The target was a short-chain dehydrogenase/reductase (SDR) from Alteromonadaceae.

Target sequence: MSADIRLDFSNKRALVIGSEKGIGAAVKHQLLNAGCDVVGTSRTTTDDPSVLPLDLSNAESVDAFIQCIEQDFTFDYLIHNAGIILPEPADMLSADAIKTVCDVNLVSPLKILSAVAGQMKSRKHGKIVGIASIASVVSKPNSVVYSSSKSGFVGALRSLAVELAEYGILVNSVSPGPTSTEMIERWVSDEKQKEIARTIPLKRLACVDDIANVVLFLCSDLNTYITAQNIIVDGGFTST

Starting nanobody, numbered sequentially rather than by an antibody scheme: EVQLVESGGGLVQAGGSLRLSCVASGIKFSSYSGAWYRQPPGNERDWVATIMVDTPYYADSVKGRFTVSRDNAKNTLYLQMNSLEPEDTATYYCWDFKHMIWGQGTLVTVSS

Backbone model:
Amino acid sequence: MSADIRLDFSNKRALVIGSEKGIGAAVKHQLLNAGCDVVGTSRTTTDDPSVLPLDLSNAESVDAFIQCIEQDFTFDYLIHNAGIILPEPADMLSADAIKTVCDVNLVSPLKILSAVAGQMKSRKHGKIVGIASIASVVSKPNSVVYSSSKSGFVGALRSLAVELAEYGILVNSVSPGPTSTEMIERWVSDEKQKEIARTIPLKRLACVDDIANVVLFLCSDLNTYITAQNIIVDGGFTST
Amino acid sequence: EVQLVESGGGLVQAGGSLRLSCVASGIKFSSYSGAWYRQPPGNERDWVATIMVDTPYYADSVKGRFTVSRDNAKNTLYLQMNSLEPEDTATYYCWDFKHMIWGQGTLVTVSS
Repeated sequence: MSADIRLDFSNKRALVIGSEKGIGAAVKHQLLNAGCDVVGTSRTTTDDPSVLPLDLSNAESVDAFIQCIEQDFTFDYLIHNAGIILPEPADMLSADAIKTVCDVNLVSPLKILSAVAGQMKSRKHGKIVGIASIASVVSKPNSVVYSSSKSGFVGALRSLAVELAEYGILVNSVSPGPTSTEMIERWVSDEKQKEIARTIPLKRLACVDDIANVVLFLCSDLNTYITAQNIIVDGGFTST
Repeated sequence: EVQLVESGGGLVQAGGSLRLSCVASGIKFSSYSGAWYRQPPGNERDWVATIMVDTPYYADSVKGRFTVSRDNAKNTLYLQMNSLEPEDTATYYCWDFKHMIWGQGTLVTVSS
């Protein structure tokens, strides 16, 4: 996305789940630069007063968060960008990993989606973007639970989109391909990163801004007719 | 007209206790959220504690020593500070997430 195109989000408020790292942080940064008020979330300590505590693996934390956002806030946008992966061979899935991944990637997000959808429906206003993964449409070894959770999340967003469309509310998922994040730079060797890049038609990993640009477009007033879609943003990865 | 006012600060010896209060006027405090921050002399403002409904959250440096609470009937947020240490010396501020406003601050000085 060229810096020559400026989207205006003045007098709007966004909720960004998982706002302090990776794609979520890029979305928050771009929304703030475009004049949007942003309420973020983080599981860990933060000095930013606009960031609320939220642990998606903890039902009590999720329930308290939902009560807060239902009572104290209204949002024009929800961007849901939190997830974990715990790779396991298909024949050795642990009950703990299944529960944790599904809770963080699907169950807790469903509760938050429902709460925000309720307020958007009553106001007949809002846009929702969920950050899924290309794991929702293609798969790799050791990702049965992850792919299940991300496919389920895409299905949930599609169903929500259909139900909310009559109220003028647009709901989409964005499915990133391989994306360069601080985690990838720290824990994945340069050689492995180059190997992954060679498999991508654009011959590079996405950066977080490649994904955030699409998220902002989907939330913007330029999006008048895209809903219930899973937008793959992967440099052509899944088409080869 | 609309403001948050902290009170209860002062000078205390290490190992002592203080209870801070934050009273809202001109607005009703959120019934569901509230936070305390502190600014040590010459430093940036640091997060101390947040309460979400009945669920409290604490910075590692104060965990086990500080307790955040609120009394909705009195429109007041509290911070009970026990086992105070010299590094707890700061101006303490309350924060209301609903209205996105700060209090005026109350100074806490912990001497050795």

Every structure and outcome here reflects how a predictive model saw the interface, and none came from an experiment.

The first variant combined two binder swaps, Ser33 to Ala in CDR1 and Lys98 to Arg in CDR3, and predicted affinity decreased. Ser33 had formed a hydrogen bond to the target's Asp72, whereas alanine, lacking a hydroxyl, only grazed that residue and Cys68. Arginine lay against Asp72 as lysine had. The cost could not be assigned to either swap alone, and the starting design remained the parent sequence.

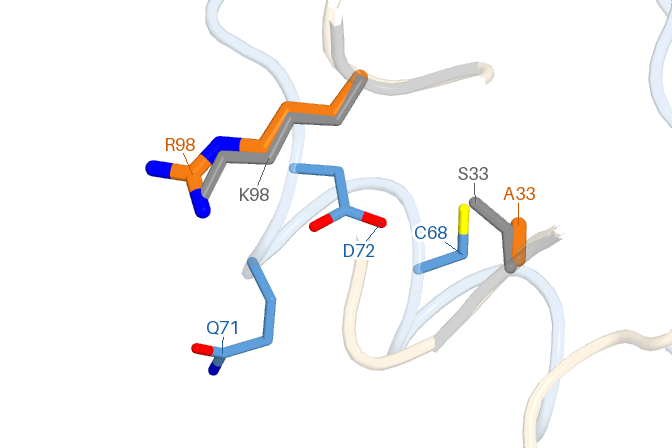
Ser33 to Ala and Lys98 to Arg, with old side chains in gray, new ones in orange, and target Cys68, Gln71 and Asp72 in blue. Each close-up shows one of several predicted models, with close polar atoms joined by dashes; the text follows the consensus of the predictions, so the two can differ.

Swapping Met52 to Ile in CDR2 improved the modelled interface. Methionine had rested on a largely nonpolar target patch of Leu52, Pro53, Phe65 and Cys68; isoleucine met Pro53, Ala64 and Cys68. Elsewhere, the binder's Phe97 gained contact with target Pro49, while its Ser33 lost the hydrogen bond to target Asp72. A branched, less flexible hydrophobic side chain may have fitted the patch better. Ile52 entered the parent sequence.

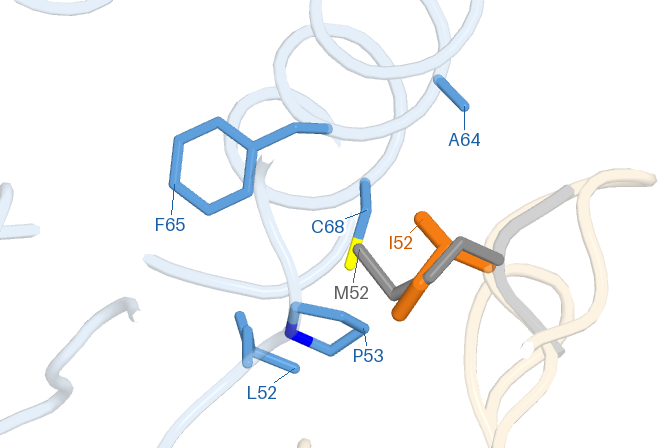
Met52 to Ile beside target Leu52, Pro53, Ala64, Phe65 and Cys68.

With Tyr58 to Arg, also in CDR2, predicted affinity was essentially unchanged. Tyrosine had only brushed the target's Thr45, and arginine found no lasting partner, suggesting that this position contributed little. Tyr58 was retained.

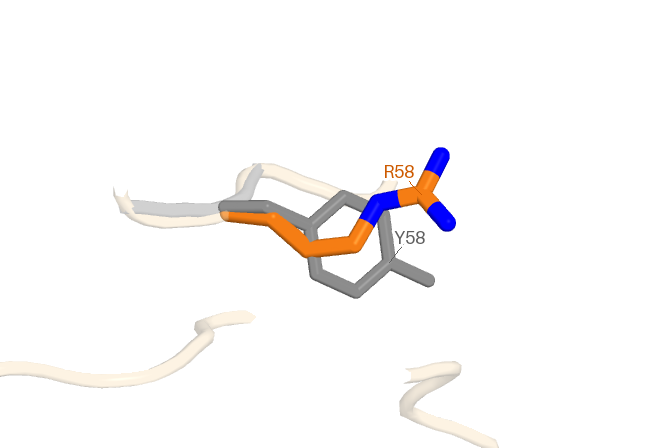
Tyr58 to Arg, with no target residue near enough to be drawn.

The CDR3 swap Met100 to Arg increased predicted affinity. Methionine had leaned on the target's Ser50, while arginine formed a salt bridge with target Asp37, despite approaching the positive charge of target Arg13. This charged neighborhood plausibly suited a strongly polar side chain better than a hydrophobic one. Arg100 was carried forward.

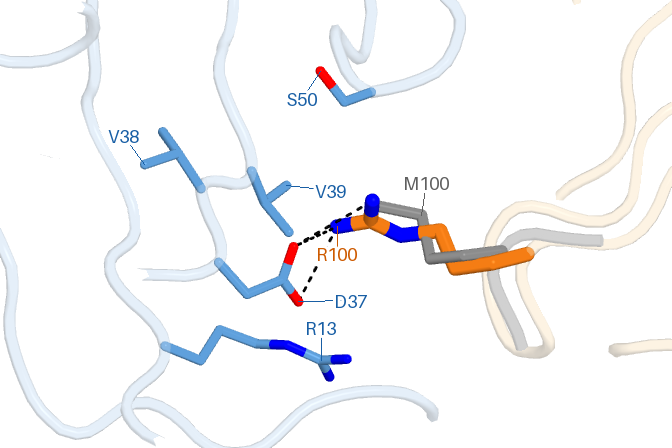
Met100 to Arg among target Arg13, Asp37, Val38, Val39 and Ser50.

When Tyr32 to Asn in CDR1 was paired with Phe97 to Tyr in CDR3, the modelled interaction got stronger. Tyr32 had lain across the target's Gln67, Cys68, Gln71 and Asp72. Asparagine gave up Gln67 but added hydrogen bonds to Gln71 and Asp72, including a backbone bond to the latter. Its amide can both donate and accept, which may have matched this polar end of the target helix.

At binder position 97, tyrosine kept phenylalanine's contacts with target Pro49 and Leu52. Meanwhile, the binder's Ile52 reached target Leu52, its Arg100 gained a hydrogen bond to the backbone of target Val38, and its Thr55 lost one to target Glu60. Neither swap could be credited separately, and both joined the parent sequence.

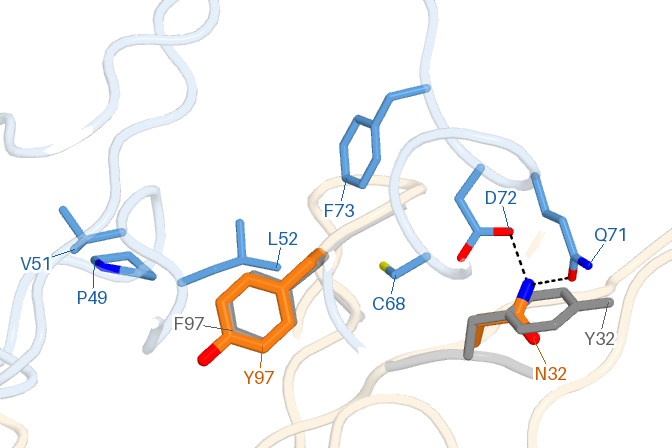
Tyr32 to Asn and Phe97 to Tyr, with target residues including Pro49, Leu52, Cys68, Gln71 and Asp72.

Changing Trp95 to Ser in CDR3 was predicted to destabilize the complex severely. Tryptophan had both covered the target's Pro49 and hydrogen-bonded to its backbone, whereas serine made no persistent contact. The binder's Arg100 settled against target Pro49 and Ser50 and lost its bond to Val38, and binder Ile52 parted from target Leu52. Aromatic faces pair well with proline rings, and serine was probably too small to fill either role of the indole. The parent sequence kept Trp95.

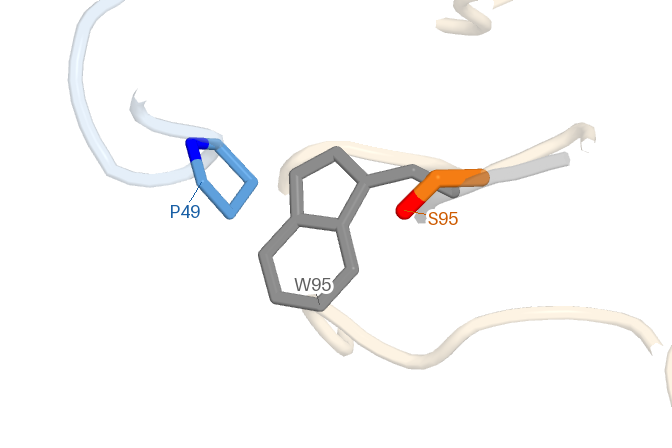
Trp95 to Ser next to target Pro49.

For Ser33 to Tyr in CDR1, predicted affinity was much lower. Serine had been in only glancing contact with target Cys68 and Asp72, while tyrosine reached target Leu52. The binder's Tyr97 left target Pro49 for Val39 and hydrogen bonds to the backbones of Val38 and Ser50. Binder Ile52 lost target Leu52, and binder Arg100 lost its bond to target Val38. The added ring appeared to crowd its neighbors out of better positions, and the swap was dropped.

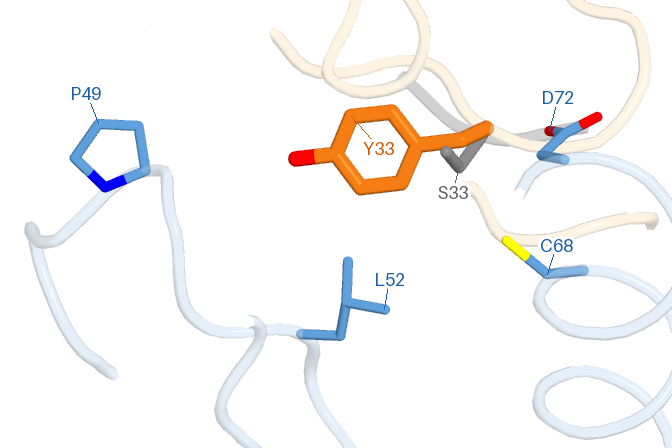
Ser33 to Tyr with target Pro49, Leu52, Cys68 and Asp72.

The CDR2 swap Tyr57 to Phe left the modelled interaction about as strong as before. The ring still sat against the target's Pro53 and Ser61, although the hydrogen bond to Ser61 disappeared with the hydroxyl. That bond therefore seemed to add little. The parent sequence stayed as it was.

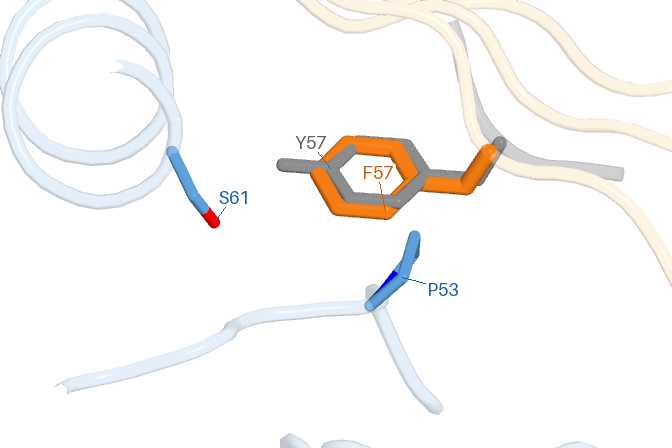
Tyr57 to Phe beside target Pro53 and Ser61.

After Val53 to Thr in CDR2, predicted affinity held roughly steady. Threonine, similar in shape to valine, preserved the contacts with target Ala64 and Gln67 and added a hydrogen bond to the Ala64 backbone. The bond may merely have repaid the cost of taking a hydroxyl out of water. Val53 remained.

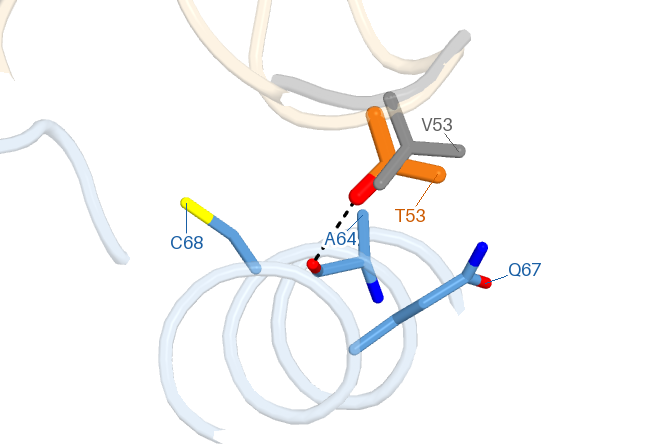
Val53 to Thr near target Ala64, Gln67 and Cys68.

With Tyr97 to Val in CDR3, the modelled interface deteriorated. Tyrosine had spanned the target's Pro49 and Leu52; valine kept Leu52 and touched Phe73, but no longer reached Pro49. The breadth of an aromatic ring was probably useful here, and the variant was set aside.

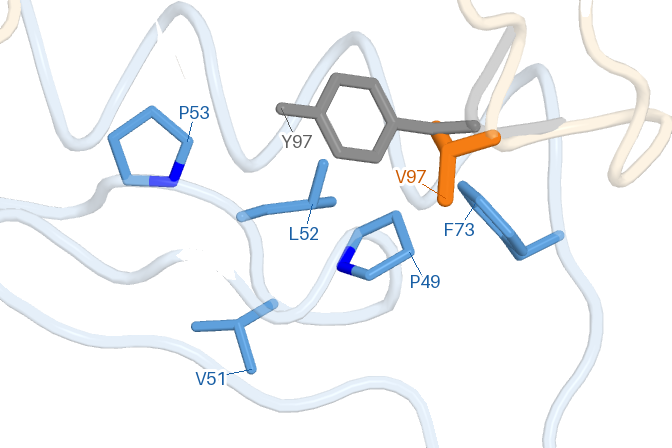
Tyr97 to Val among target Pro49, Val51, Leu52, Pro53 and Phe73.

Swapping Tyr57 to Trp made no appreciable difference to predicted affinity. The larger ring stayed on the target's Pro53 and exchanged the contact and hydrogen bond with Ser61 for contacts with Leu54 and Asp55. The position apparently accepted different aromatic rings that could cover Pro53. Tyrosine was kept.

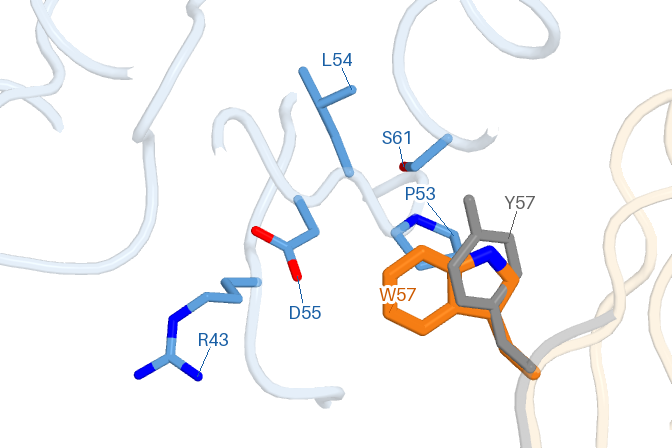
Tyr57 to Trp with target Arg43, Pro53, Leu54, Asp55 and Ser61.

In a variant carrying Thr50 to Met in CDR2 and Lys98 to Arg in CDR3, the modelled interaction got far weaker. Methionine contacted the target's Pro53, as threonine had. Arginine preserved the packing and salt bridge that lysine by then made with target Asp72, and added a hydrogen bond to its backbone. The one contact lost was between binder Ile52 and target Leu52, which hardly explained so large a decline. Neither swap was tested alone, and neither was adopted.

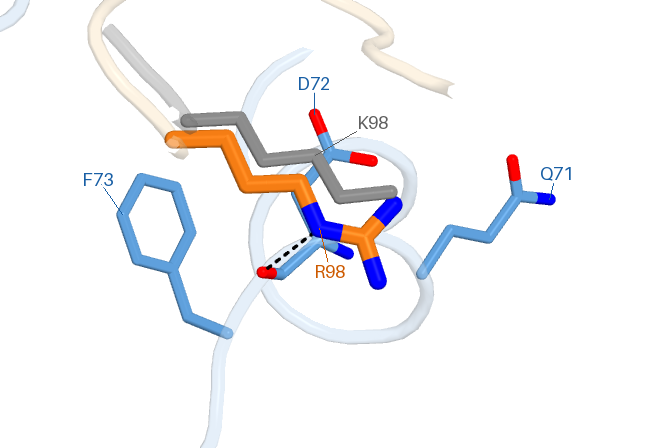
Lys98 to Arg beside target Gln71, Asp72 and Phe73.

Together, Tyr57 to His and Tyr97 to Gly sharply decreased predicted affinity. The binder shifted on the target, with histidine lying against target Ala64 instead of Pro53 and Ser61. Glycine surrendered target Pro49 and Leu52 and only skimmed Asp72 and Phe73. The links from binder Ile52 to target Leu52 and from binder Arg100 to target Val38 also vanished. Removing the ring at position 97 was a plausible cause, but histidine's share could not be separated. Both tyrosines stayed in the parent sequence.

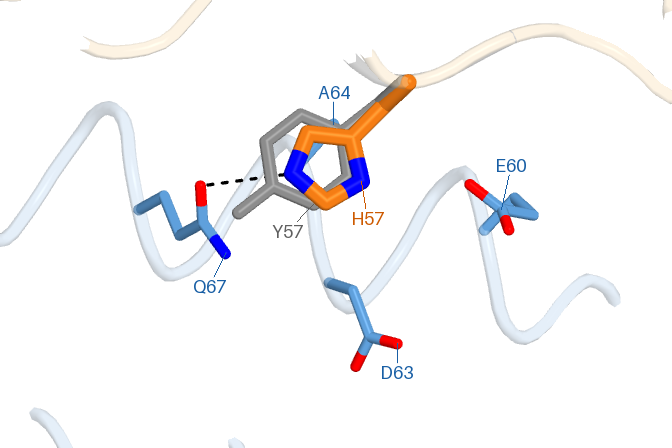
Tyr57 to His, with the old binder overlaid on the new pose, near target Glu60, Asp63, Ala64 and Gln67.

Changing Arg100 to Tyr in CDR3 was predicted to destabilize the complex. The salt bridge to target Asp37 and the hydrogen bond to the Val38 backbone gave way to faint contacts with target Arg13, Val38, Val39 and Ser50. A bulky, mostly nonpolar ring may have been ill suited to these charged surroundings. Arginine was retained.

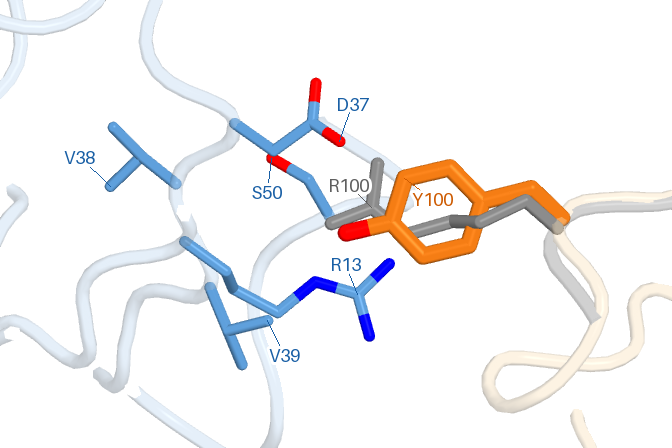
Arg100 to Tyr among target Arg13, Asp37, Val38, Val39 and Ser50.

For Tyr97 to Arg, predicted affinity was lower. Arginine formed a salt bridge with target Asp37, hydrogen-bonded to the backbones of Val38 and Ser50, and lay along Ser50, Leu52 and Phe73. However, it abandoned target Pro49, while binder Ile52 lost target Leu52 and binder Arg100 lost its own bond to Val38. The new polar contacts apparently failed to make up for the ring, and may have competed with Arg100 for partners. The swap was not kept.

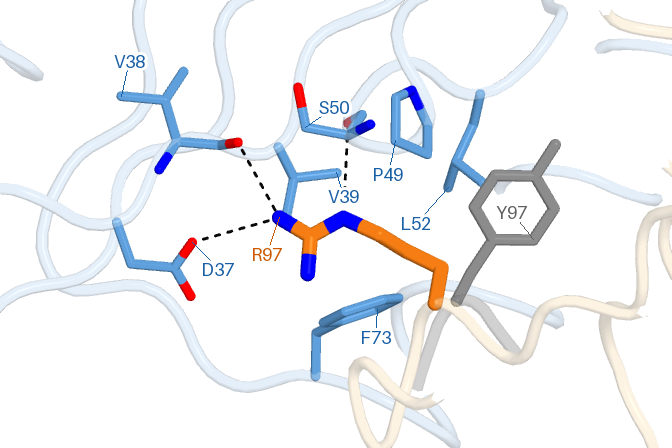
Tyr97 to Arg, with target residues including Asp37, Val38, Pro49, Ser50, Leu52 and Phe73.

The swap Arg100 to Asn left predicted affinity about level. Asparagine made only marginal contact with target Arg13 and Asp37, losing both the salt bridge and the bond to the Val38 backbone. It also removed a positive charge from beside Arg13, which may have offset those losses. Set against methionine and tyrosine, this suggested that polarity mattered more than the salt bridge itself. The parent sequence kept Arg100.

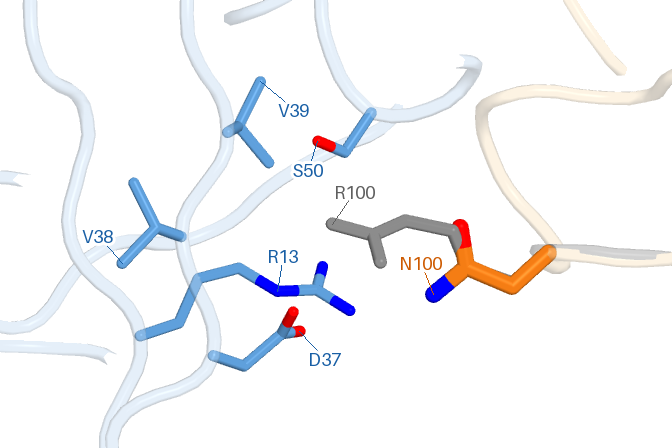
Arg100 to Asn among target Arg13, Asp37, Val38, Val39 and Ser50.

The best design overall carried Tyr32 to Asn, Met52 to Ile, Phe97 to Tyr and Met100 to Arg. Its predicted affinity was far higher than that of the starting nanobody, and its interface was modelled with confidence.

Final sequence: EVQLVESGGGLVQAGGSLRLSCVASGIKFSSNSGAWYRQPPGNERDWVATIIVDTPYYADSVKGRFTVSRDNAKNTLYLQMNSLEPEDTATYYCWDYKHRIWGQGTLVTVSS

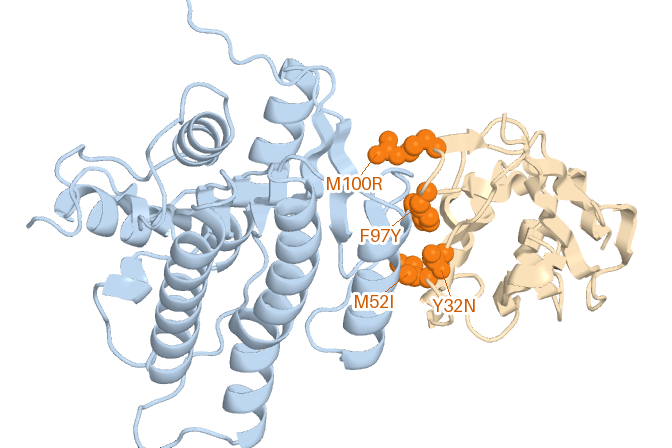
The whole final complex, with the target in pale blue, the binder in pale orange, and side chains that differ from the start as orange spheres.

Above all, the predictions favored aromatic cover for the target's Pro49. The binder supplied it through Trp95, which also bonded to the proline's backbone, and Tyr97, which extended to target Leu52. Its framework residues Tyr37 and Trp102 touched the same proline, though they were never varied. A branched hydrophobic residue at binder position 52 suited the target patch of Leu52, Pro53, Ala64 and Cys68.

Around this core, the predictions favored polar side chains: arginine or asparagine at binder position 100, near target Asp37 and Arg13, and possibly asparagine at position 32, facing target Gln71 and Asp72, although it was tested only alongside Tyr97. Binder position 57 accepted tyrosine, phenylalanine or tryptophan, position 53 valine or threonine, and position 58 tyrosine or arginine. The changes they disfavored were shrinking Trp95, removing the ring at 97, adding bulk at 33, placing a largely nonpolar residue at 100, and combining Arg98 with either Ala33 or Met50. Extra hydrogen bonds and salt bridges brought no predicted gain when they came at the expense of packing around the target's Pro49 and Leu52.